The target is ferritin from unclassified Elusimicrobiota.

Target sequence: MVPNKKMEALLNKQMNAEFYNSHLYQAMAGWFEGQNLPGFASWMEIQAGEERGHAMKFYNHLKERRGAILVGAVPAAPVKYKGALDAIQAAFDHEVHVSQEINKMMETALAEKDFAAVEMLRWFVTEQVEEEANVDAILQQLKMVGESKGSLMYIDRHVGKRKAA

Starting minibinder: SPEDVVEFFEDDFGSLAVFERARRYLRENVERVSIDEYERVFIEMLRFIFEEYAKVNPELYEEYRRKYEENVRLAREIFERARRELERRRQ

Structure prediction before any mutation:
Amino acid sequence: MVPNKKMEALLNKQMNAEFYNSHLYQAMAGWFEGQNLPGFASWMEIQAGEERGHAMKFYNHLKERRGAILVGAVPAAPVKYKGALDAIQAAFDHEVHVSQEINKMMETALAEKDFAAVEMLRWFVTEQVEEEANVDAILQQLKMVGESKGSLMYIDRHVGKRKAA
Amino acid sequence: SPEDVVEFFEDDFGSLAVFERARRYLRENVERVSIDEYERVFIEMLRFIFEEYAKVNPELYEEYRRKYEENVRLAREIFERARRELERRRQ
């Protein structure tokens, strides 16, 4: 069943938001390379890939339901951060915002009785719990040990152990 | 370079800033943080830093080791104070 116009617009909006999320993490990866923090850069690059996969989940949902697919422009990502803590805080704040948008979208899907969208969005509701937790873990370590060069090298080594799925 | 590592050594071992940060963080978060986990991470970080400096300047190994051991003692004192503060709040 084709999504109604409200749901089709929300599905496209969130698809493009997920492409922006990939763009944001890719920009953060580039910034960490410039800071000589390749572990953080690798972590961000892997996350950028996962966010593209999130965008493709919305894309494929629209495709399978014969909804219009409207891949649009994405905003420029920030190009400067005050340090690693600032960048990771920004990533965490962004994940909280994404969680809020997913929750609003779920409310609308339920109100519109779009149960196919509700079922797909359940995955995102669970995924956002993990997304926030993963970034928060890094954030708390930075808050505990600070941003001295040795502290950053230590954390960089550990976050750099992340593997792509 | 050895010059870069000496600079890092002065920032990480010659400065009290990392210990003041730990004191402040514990003061603000003592009921929310696992003190034992934070202590473990903090001491692992001190060991990591010592080992990296010792690799670059092996002739200073004993100096770095003594400073590392002193810093571990200071860290344990900081975390033990935090445990006592948590016990005090739970009375």
């Amino acid at each position: 069943m084709v999504p109604n116009k409200k749901m089709e617009a929300l599905l496209n909006k969130q698809m493009n938001a997920e492409f922006y999320n990939s763009h944001l993490y890719q920009a953060m990866a580039g910034w960490f390379e410039g800071q000589n923090l390749p572990g953080f850069a690798s972590w961000m690059e892997i996350q950028a890939g996962e966010e593209r996969g999130h965008a493709m989940k919305f894309y494929n949902h629209l495709k399978e339901r014969r909804g219009a697919i409207l891949v649009g422009a994405v905003p420029a990502a920030p190009v400067k951060y005050k340090g690693a803590l600032d960048a990771i805080q920004a990533a965490f704040d962004h994940e909280v915002h994404v969680s809020q948008e997913i929750n609003k979208m779920m409310e609308t899907a339920l109100a519109e009785k779009d149960f196919a969208a509700v079922e797909m969005l359940r995955w995102f509701v669970t995924e956002q719990v993990e997304e926030e937790a993963n970034v928060d873990a890094i954030l708390q370590q930075l808050k505990m040990v600070g941003e001295s060069k040795g502290s950053l090298m230590y954390i960089d080594r550990h976050v750099g152990k992340r593997k792509a799925a | 370079s050895p010059e870069d590592v000496v600079e890092f050594f002065e920032d990480d071992f010659g400065s009290l800033a990392v210990f003041e940060r730990a004191r402040r963080y514990l003061r603000e978060n003592v009921e929310r943080v696992s003190i034992d986990e934070y202590e473990r991470v903090f001491i692992e970080m001190l060991r990591f830093i010592f080992e990296e400096y010792a690799k670059v300047n092996p002739e200073l190994y004993e100096e770095y080791r003594r400073k590392y051991e002193e810093n571990v003692r200071l860290a344990r004192e900081i975390f033990e104070r935090a445990r006592r503060e948590l016990e005090r709040r739970r009375q």

Every structure and binding outcome here is a computed prediction, not a laboratory measurement.

Can you tell me whether leucine in place of the binder's Asp12 makes it bind less or more avidly than the starting design?

Prediction: Less avidly. Asp12, on the binder's first helix, hydrogen-bonds to the target's Ser148 and the backbone of Gly150. Leucine can form neither bond, which may be why the variant has no reliable placement on the target. The start remains our working design.

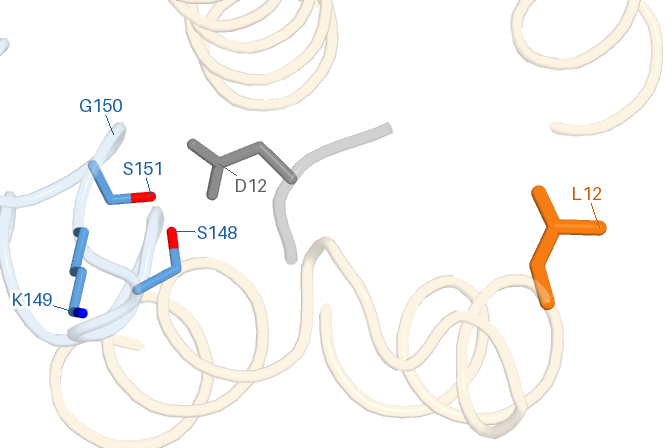
Leucine (orange) in place of Asp12 (gray), overlaid on the earlier pose, with target residues Ser148 to Ser151 in blue. Each close-up shows one of several predicted models, with close polar atoms joined by dashes; some don't hold up in repeat predictions, and the text doesn't count them.

Would methionine in place of the same Asp12 disrupt binding?

Prediction: Yes, binding is disrupted. Methionine is more flexible than leucine, but it is no substitute for a carboxylate, and again no dependable complex emerges. Both trials suggest that the target's Ser148 and Gly150 need a polar partner.

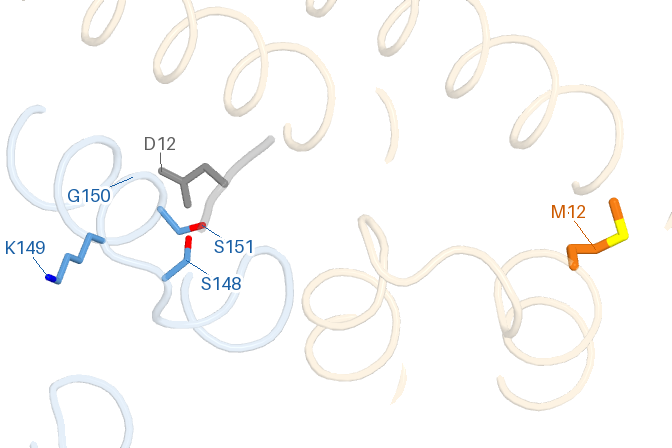
Methionine in place of Asp12, overlaid on the earlier pose, with target Ser148 and Gly150.

What happens to binding if we go with phenylalanine in place of the binder's Met45?

Prediction: It is roughly unchanged. From the third helix, Met45 rests against the target's Val145, Ser151 and Tyr154. Phenylalanine keeps these neighbors and also reaches Gly150. The patch seems to accept either large hydrophobic side chain, and with no clear gain, methionine stays.

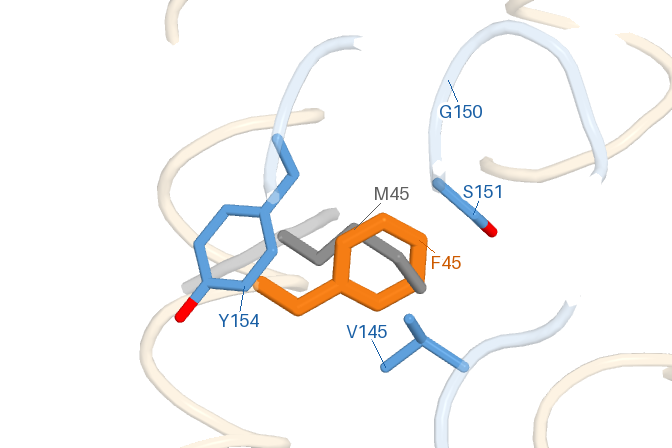
Phenylalanine in place of Met45, with target Val145, Gly150, Ser151 and Tyr154.

With phenylalanine in place of its Glu44, does the binder hold on less or more avidly than the working design?

Prediction: Less avidly. Glu44, on the third helix, lies against the target's Tyr154 and hydrogen-bonds to it. Phenylalanine could in principle stack with a tyrosine, but the variant's position becomes uncertain. The lost hydrogen bond is a plausible cause.

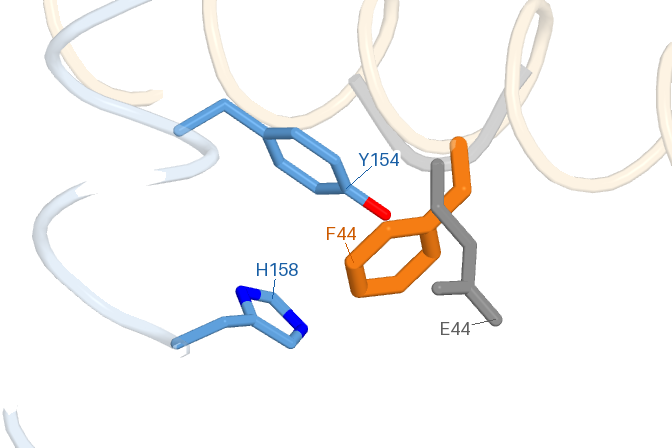
Phenylalanine in place of Glu44, with target Tyr154 and His158.

Would valine in place of the binder's Tyr38 disrupt binding?

Prediction: Yes, it weakens binding. Tyr38, also on the third helix, touches the target's Met144 and hydrogen-bonds to its backbone. With valine, no convincing arrangement is found. Its short, branched side chain cannot make that bond and probably lacks the reach to compensate through packing.

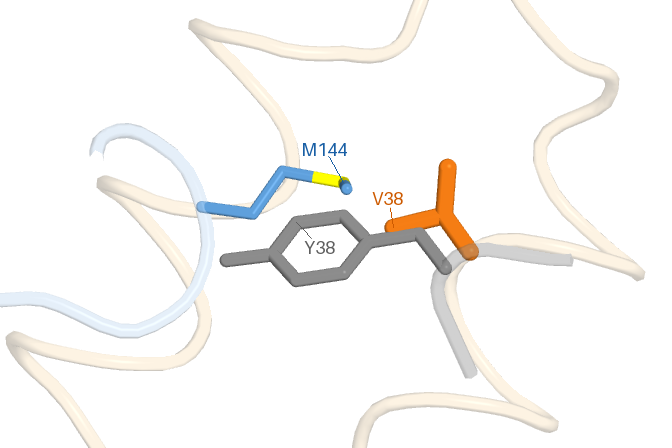
Valine in place of Tyr38, overlaid on the earlier pose, with target Met144.

And what happens with methionine in place of that Tyr38?

Prediction: Binding gets weaker. Methionine is longer than valine, yet it too gives up the bond to the backbone of the target's Met144 and leaves the docking in doubt. In this design, hydrophobic reach alone appears insufficient, so tyrosine stays.

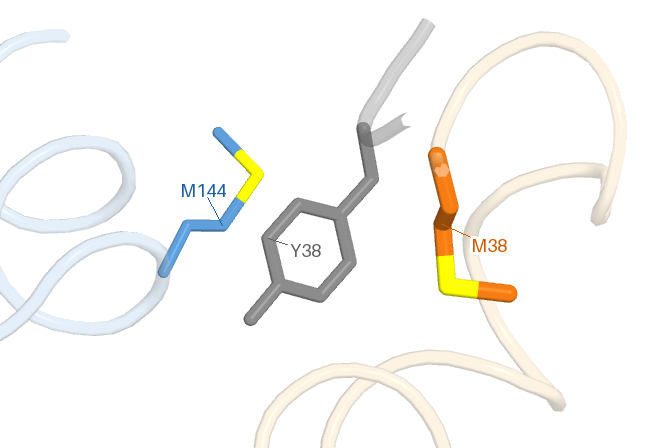
Methionine in place of Tyr38, with target Met144.

May I ask whether phenylalanine in place of the binder's Tyr25 makes it bind less or more avidly?

Prediction: Far more avidly. Tyr25, on the second helix, hydrogen-bonds to the target's Gln140 and leans on Lys143 and Met144. Phenylalanine lacks the hydroxyl and simply packs against these same residues.

Nearby contacts adjust. The binder's Tyr38 now meets the target's Gln140 and Gln141, and the binder's Val41 also reaches Gln141. Meanwhile, the binder's Arg21 and Tyr38 lose their hydrogen bonds to the target backbone at Lys143 and Met144, respectively. Removing the hydroxyl may let the helices settle into packing that is worth more than the lost bonds. Phe25 enters the working design.

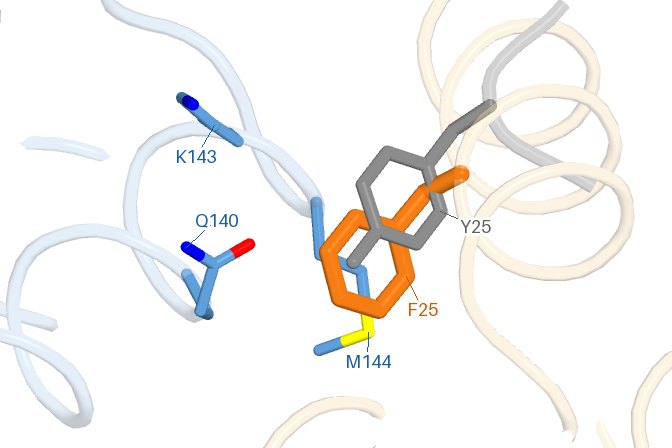
Phenylalanine in place of Tyr25, with target Gln140, Lys143 and Met144.

Would leucine in place of the binder's Tyr38 disrupt binding?

Prediction: Yes, severely. Tyrosine at this stage spreads across the target's Gln140, Gln141 and Met144, whereas the leucine variant cannot be placed with any certainty. This version of the binder may depend on the ring's broad surface, and the swap is set aside.

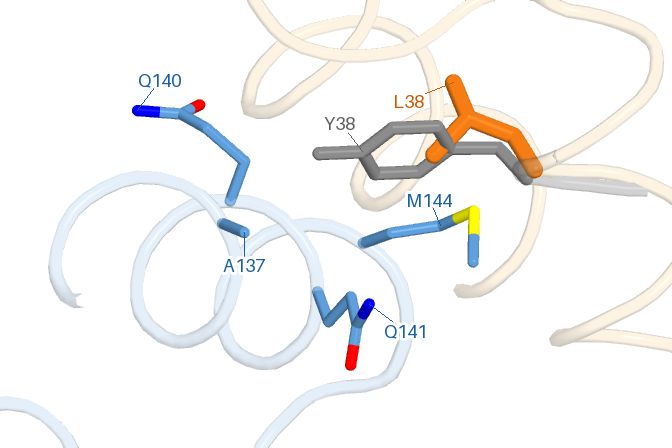
Leucine in place of Tyr38, overlaid on the earlier pose, with target Gln140, Gln141 and Met144.

What happens if we choose aspartate in place of the binder's Glu44?

Prediction: Binding improves. Aspartate keeps both the hydrogen bond and the packing with the target's Tyr154, so the contacts alone do not explain the gain. One possibility is that a side chain shorter by one carbon gives up less freedom when it binds. Asp44 joins Phe25 in the working design.

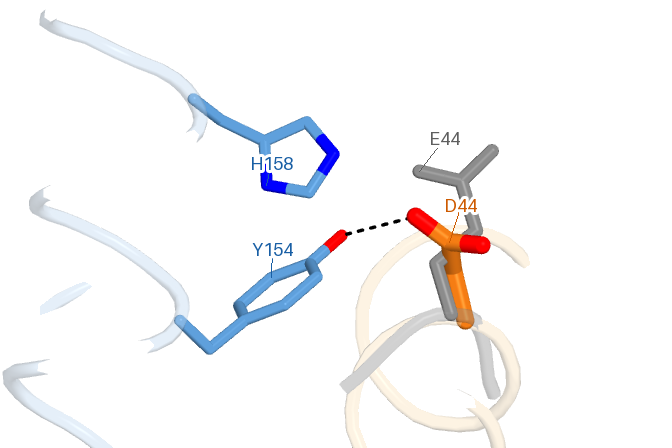
Aspartate in place of Glu44, with target Tyr154 and His158.

Does proline in place of the binder's Asp44 make it bind less or more avidly?

Prediction: Far less avidly. Proline's side chain cannot hydrogen-bond to the target's Tyr154, and its ring tends to distort a helix. Either effect could explain why no trustworthy complex appears. Aspartate is retained.

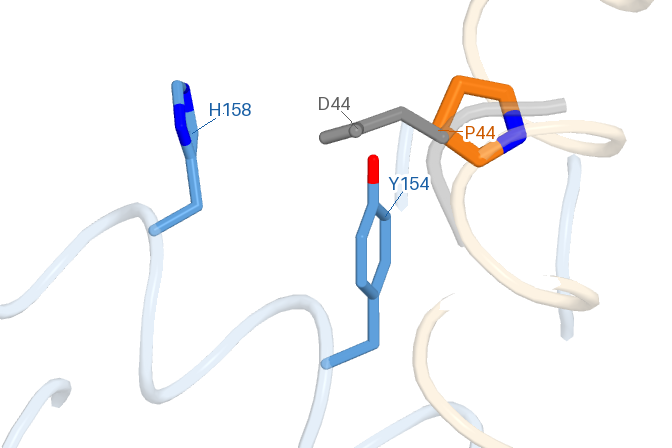
Proline in place of Asp44, with target Tyr154 and His158.

Would tyrosine in place of the binder's Phe8 disrupt binding?

Prediction: No, binding looks undisturbed. Phe8, on the first helix, lies against the target's Lys149 and Gly150, and tyrosine does the same. The added hydroxyl finds no bonding partner on the target and seems neither to help nor to hinder. Phe8 stays.

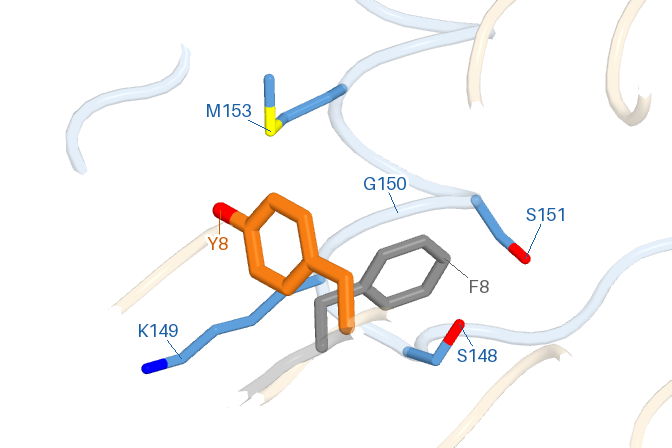
Tyrosine in place of Phe8, with target Lys149, Gly150 and Met153.

What happens with isoleucine in place of that Phe8?

Prediction: Nothing really; binding is about the same. Isoleucine keeps the contact with the target's Lys149 and lets go of Gly150. An aromatic ring is apparently dispensable here when another bulky hydrophobic group takes over. The working design is unchanged.

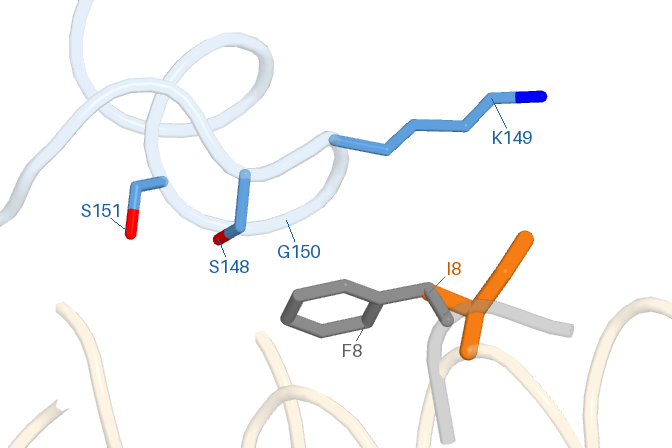
Isoleucine in place of Phe8, with target residues Ser148 to Ser151.

Can you tell me whether leucine in place of Tyr38 makes the current working design bind less or more avidly?

Prediction: More avidly. Leucine retains tyrosine's packing with the target's Gln141 and Met144 but not with Gln140. The binder's Phe42 gains a contact with the target's Val145, while the binder's Val41 loses one with Met144.

This same swap fares much worse in the design with Glu44, and Asp44 is the only difference between the two backgrounds. The value of leucine therefore depends on position 44, perhaps through the seating of the helix they share, though the contacts do not establish how. Leu38 is carried forward.

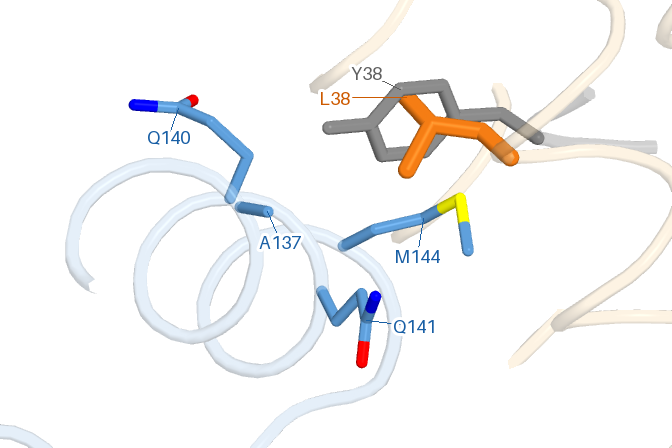
Leucine in place of Tyr38, with target Ala137, Gln140, Gln141 and Met144.

Would alanine in place of the binder's Phe8 disrupt binding?

Prediction: Yes, greatly. Phe8 now covers the target's Lys149, Gly150 and Met153. Alanine touches only Lys149, and the binder shifts. Its Arg21 stops packing along the target's Met144, Val145 and Gly146, its Phe25 reaches Val145, and its Asn29 meets Met144 and hydrogen-bonds to that residue's backbone.

The tolerated isoleucine also touches only Lys149, albeit in an earlier design. The likelier problem is thus a loss of bulk that helps hold the binder in position.

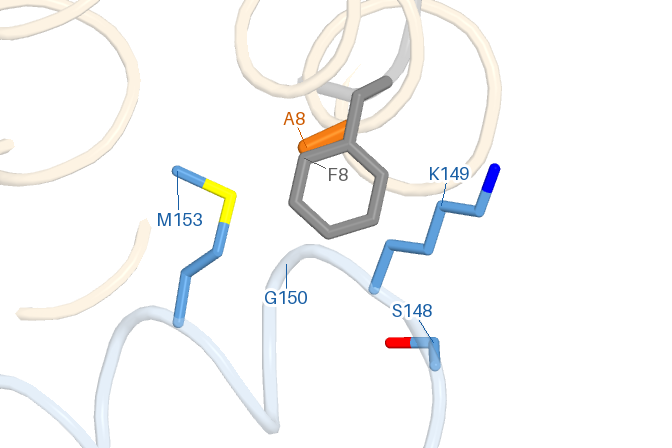
Alanine in place of Phe8, with target Lys149, Gly150 and Met153.

What happens if we go with threonine in place of the binder's Phe25?

Prediction: Binding gets much weaker. The ring spans the target's Gln140, Lys143 and Met144, while threonine contacts only Met144, adding a hydrogen bond to its backbone. The binder's Phe42 also parts from the target's Val145. The new bond seems a poor return for so much lost packing, and Phe25 stays.

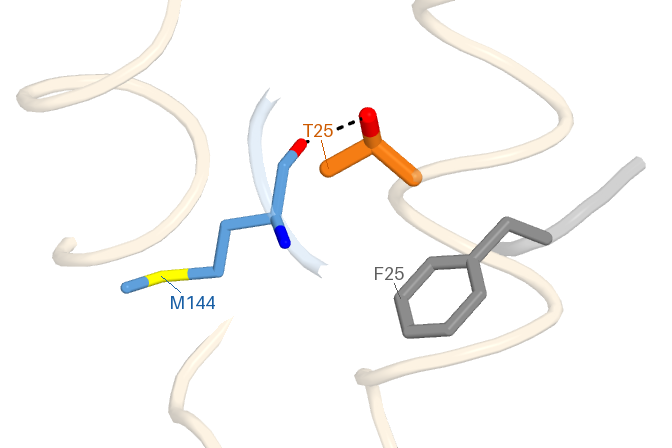
Threonine in place of Phe25, with the earlier binder overlaid on the new pose and target Met144 drawn.

With tyrosine in place of its Phe9, does the binder hold the target less or more avidly?

Prediction: Far less avidly. Phe9, on the first helix, sits against the target's Gly150 and Met153, and the tyrosine variant has no well-defined binding position. The extra hydroxyl may be crowded or buried without a partner, either at the interface or within the binder. Phenylalanine is kept.

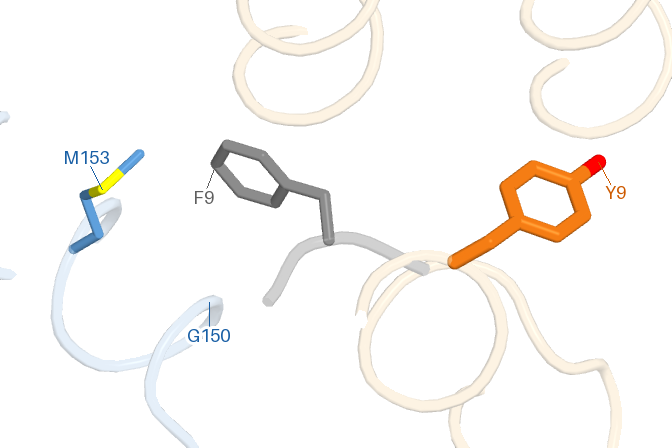
Tyrosine in place of Phe9, overlaid on the earlier pose, with target Gly150 and Met153.

The best design overall carries phenylalanine in place of Tyr25, leucine in place of Tyr38 and aspartate in place of Glu44. It is predicted to bind far better than the start, with a confidently modelled interface.

Final sequence: SPEDVVEFFEDDFGSLAVFERARRFLRENVERVSIDELERVFIDMLRFIFEEYAKVNPELYEEYRRKYEENVRLAREIFERARRELERRRQ

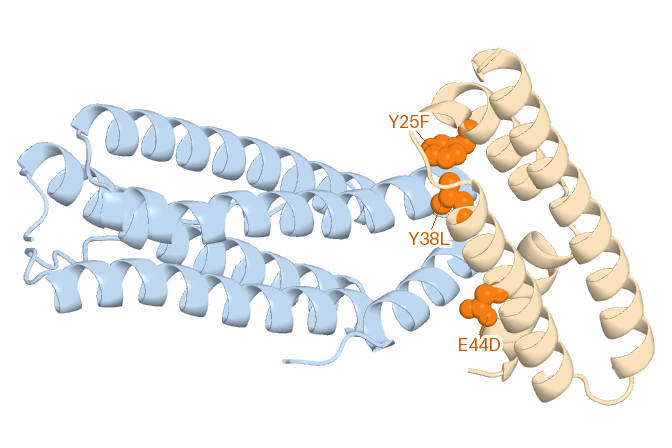
The final complex, with the target pale blue, the binder pale orange and the side chains that differ from the start as orange spheres.

So what does this target want from a binder? Around the target's Gln140 to Val145, the predictions favor broad hydrophobic packing, supplied by the binder's Phe25 and Leu38 with support from Val18, Arg21, Val41, Phe42 and Phe79. Phenylalanine at 25 does far better than tyrosine or threonine, although both offer a hydrogen bond. Leucine at 38 is favored alongside Asp44; with Glu44, tyrosine beats every replacement tried.

Around the target's Ser148 to Met153, they favor the hydrogen bonds of the binder's Asp12, a bulky side chain at 8 and phenylalanine at 9. The target's Tyr154 is best served by a short carboxylate at binder position 44 and a large hydrophobic residue at 45, with Phe48 packed alongside.

The predictions argue against nonpolar swaps at binder positions 12 and 44, proline at 44, small side chains at 8 and 25, and a hydroxyl on the rings at 9 and 25.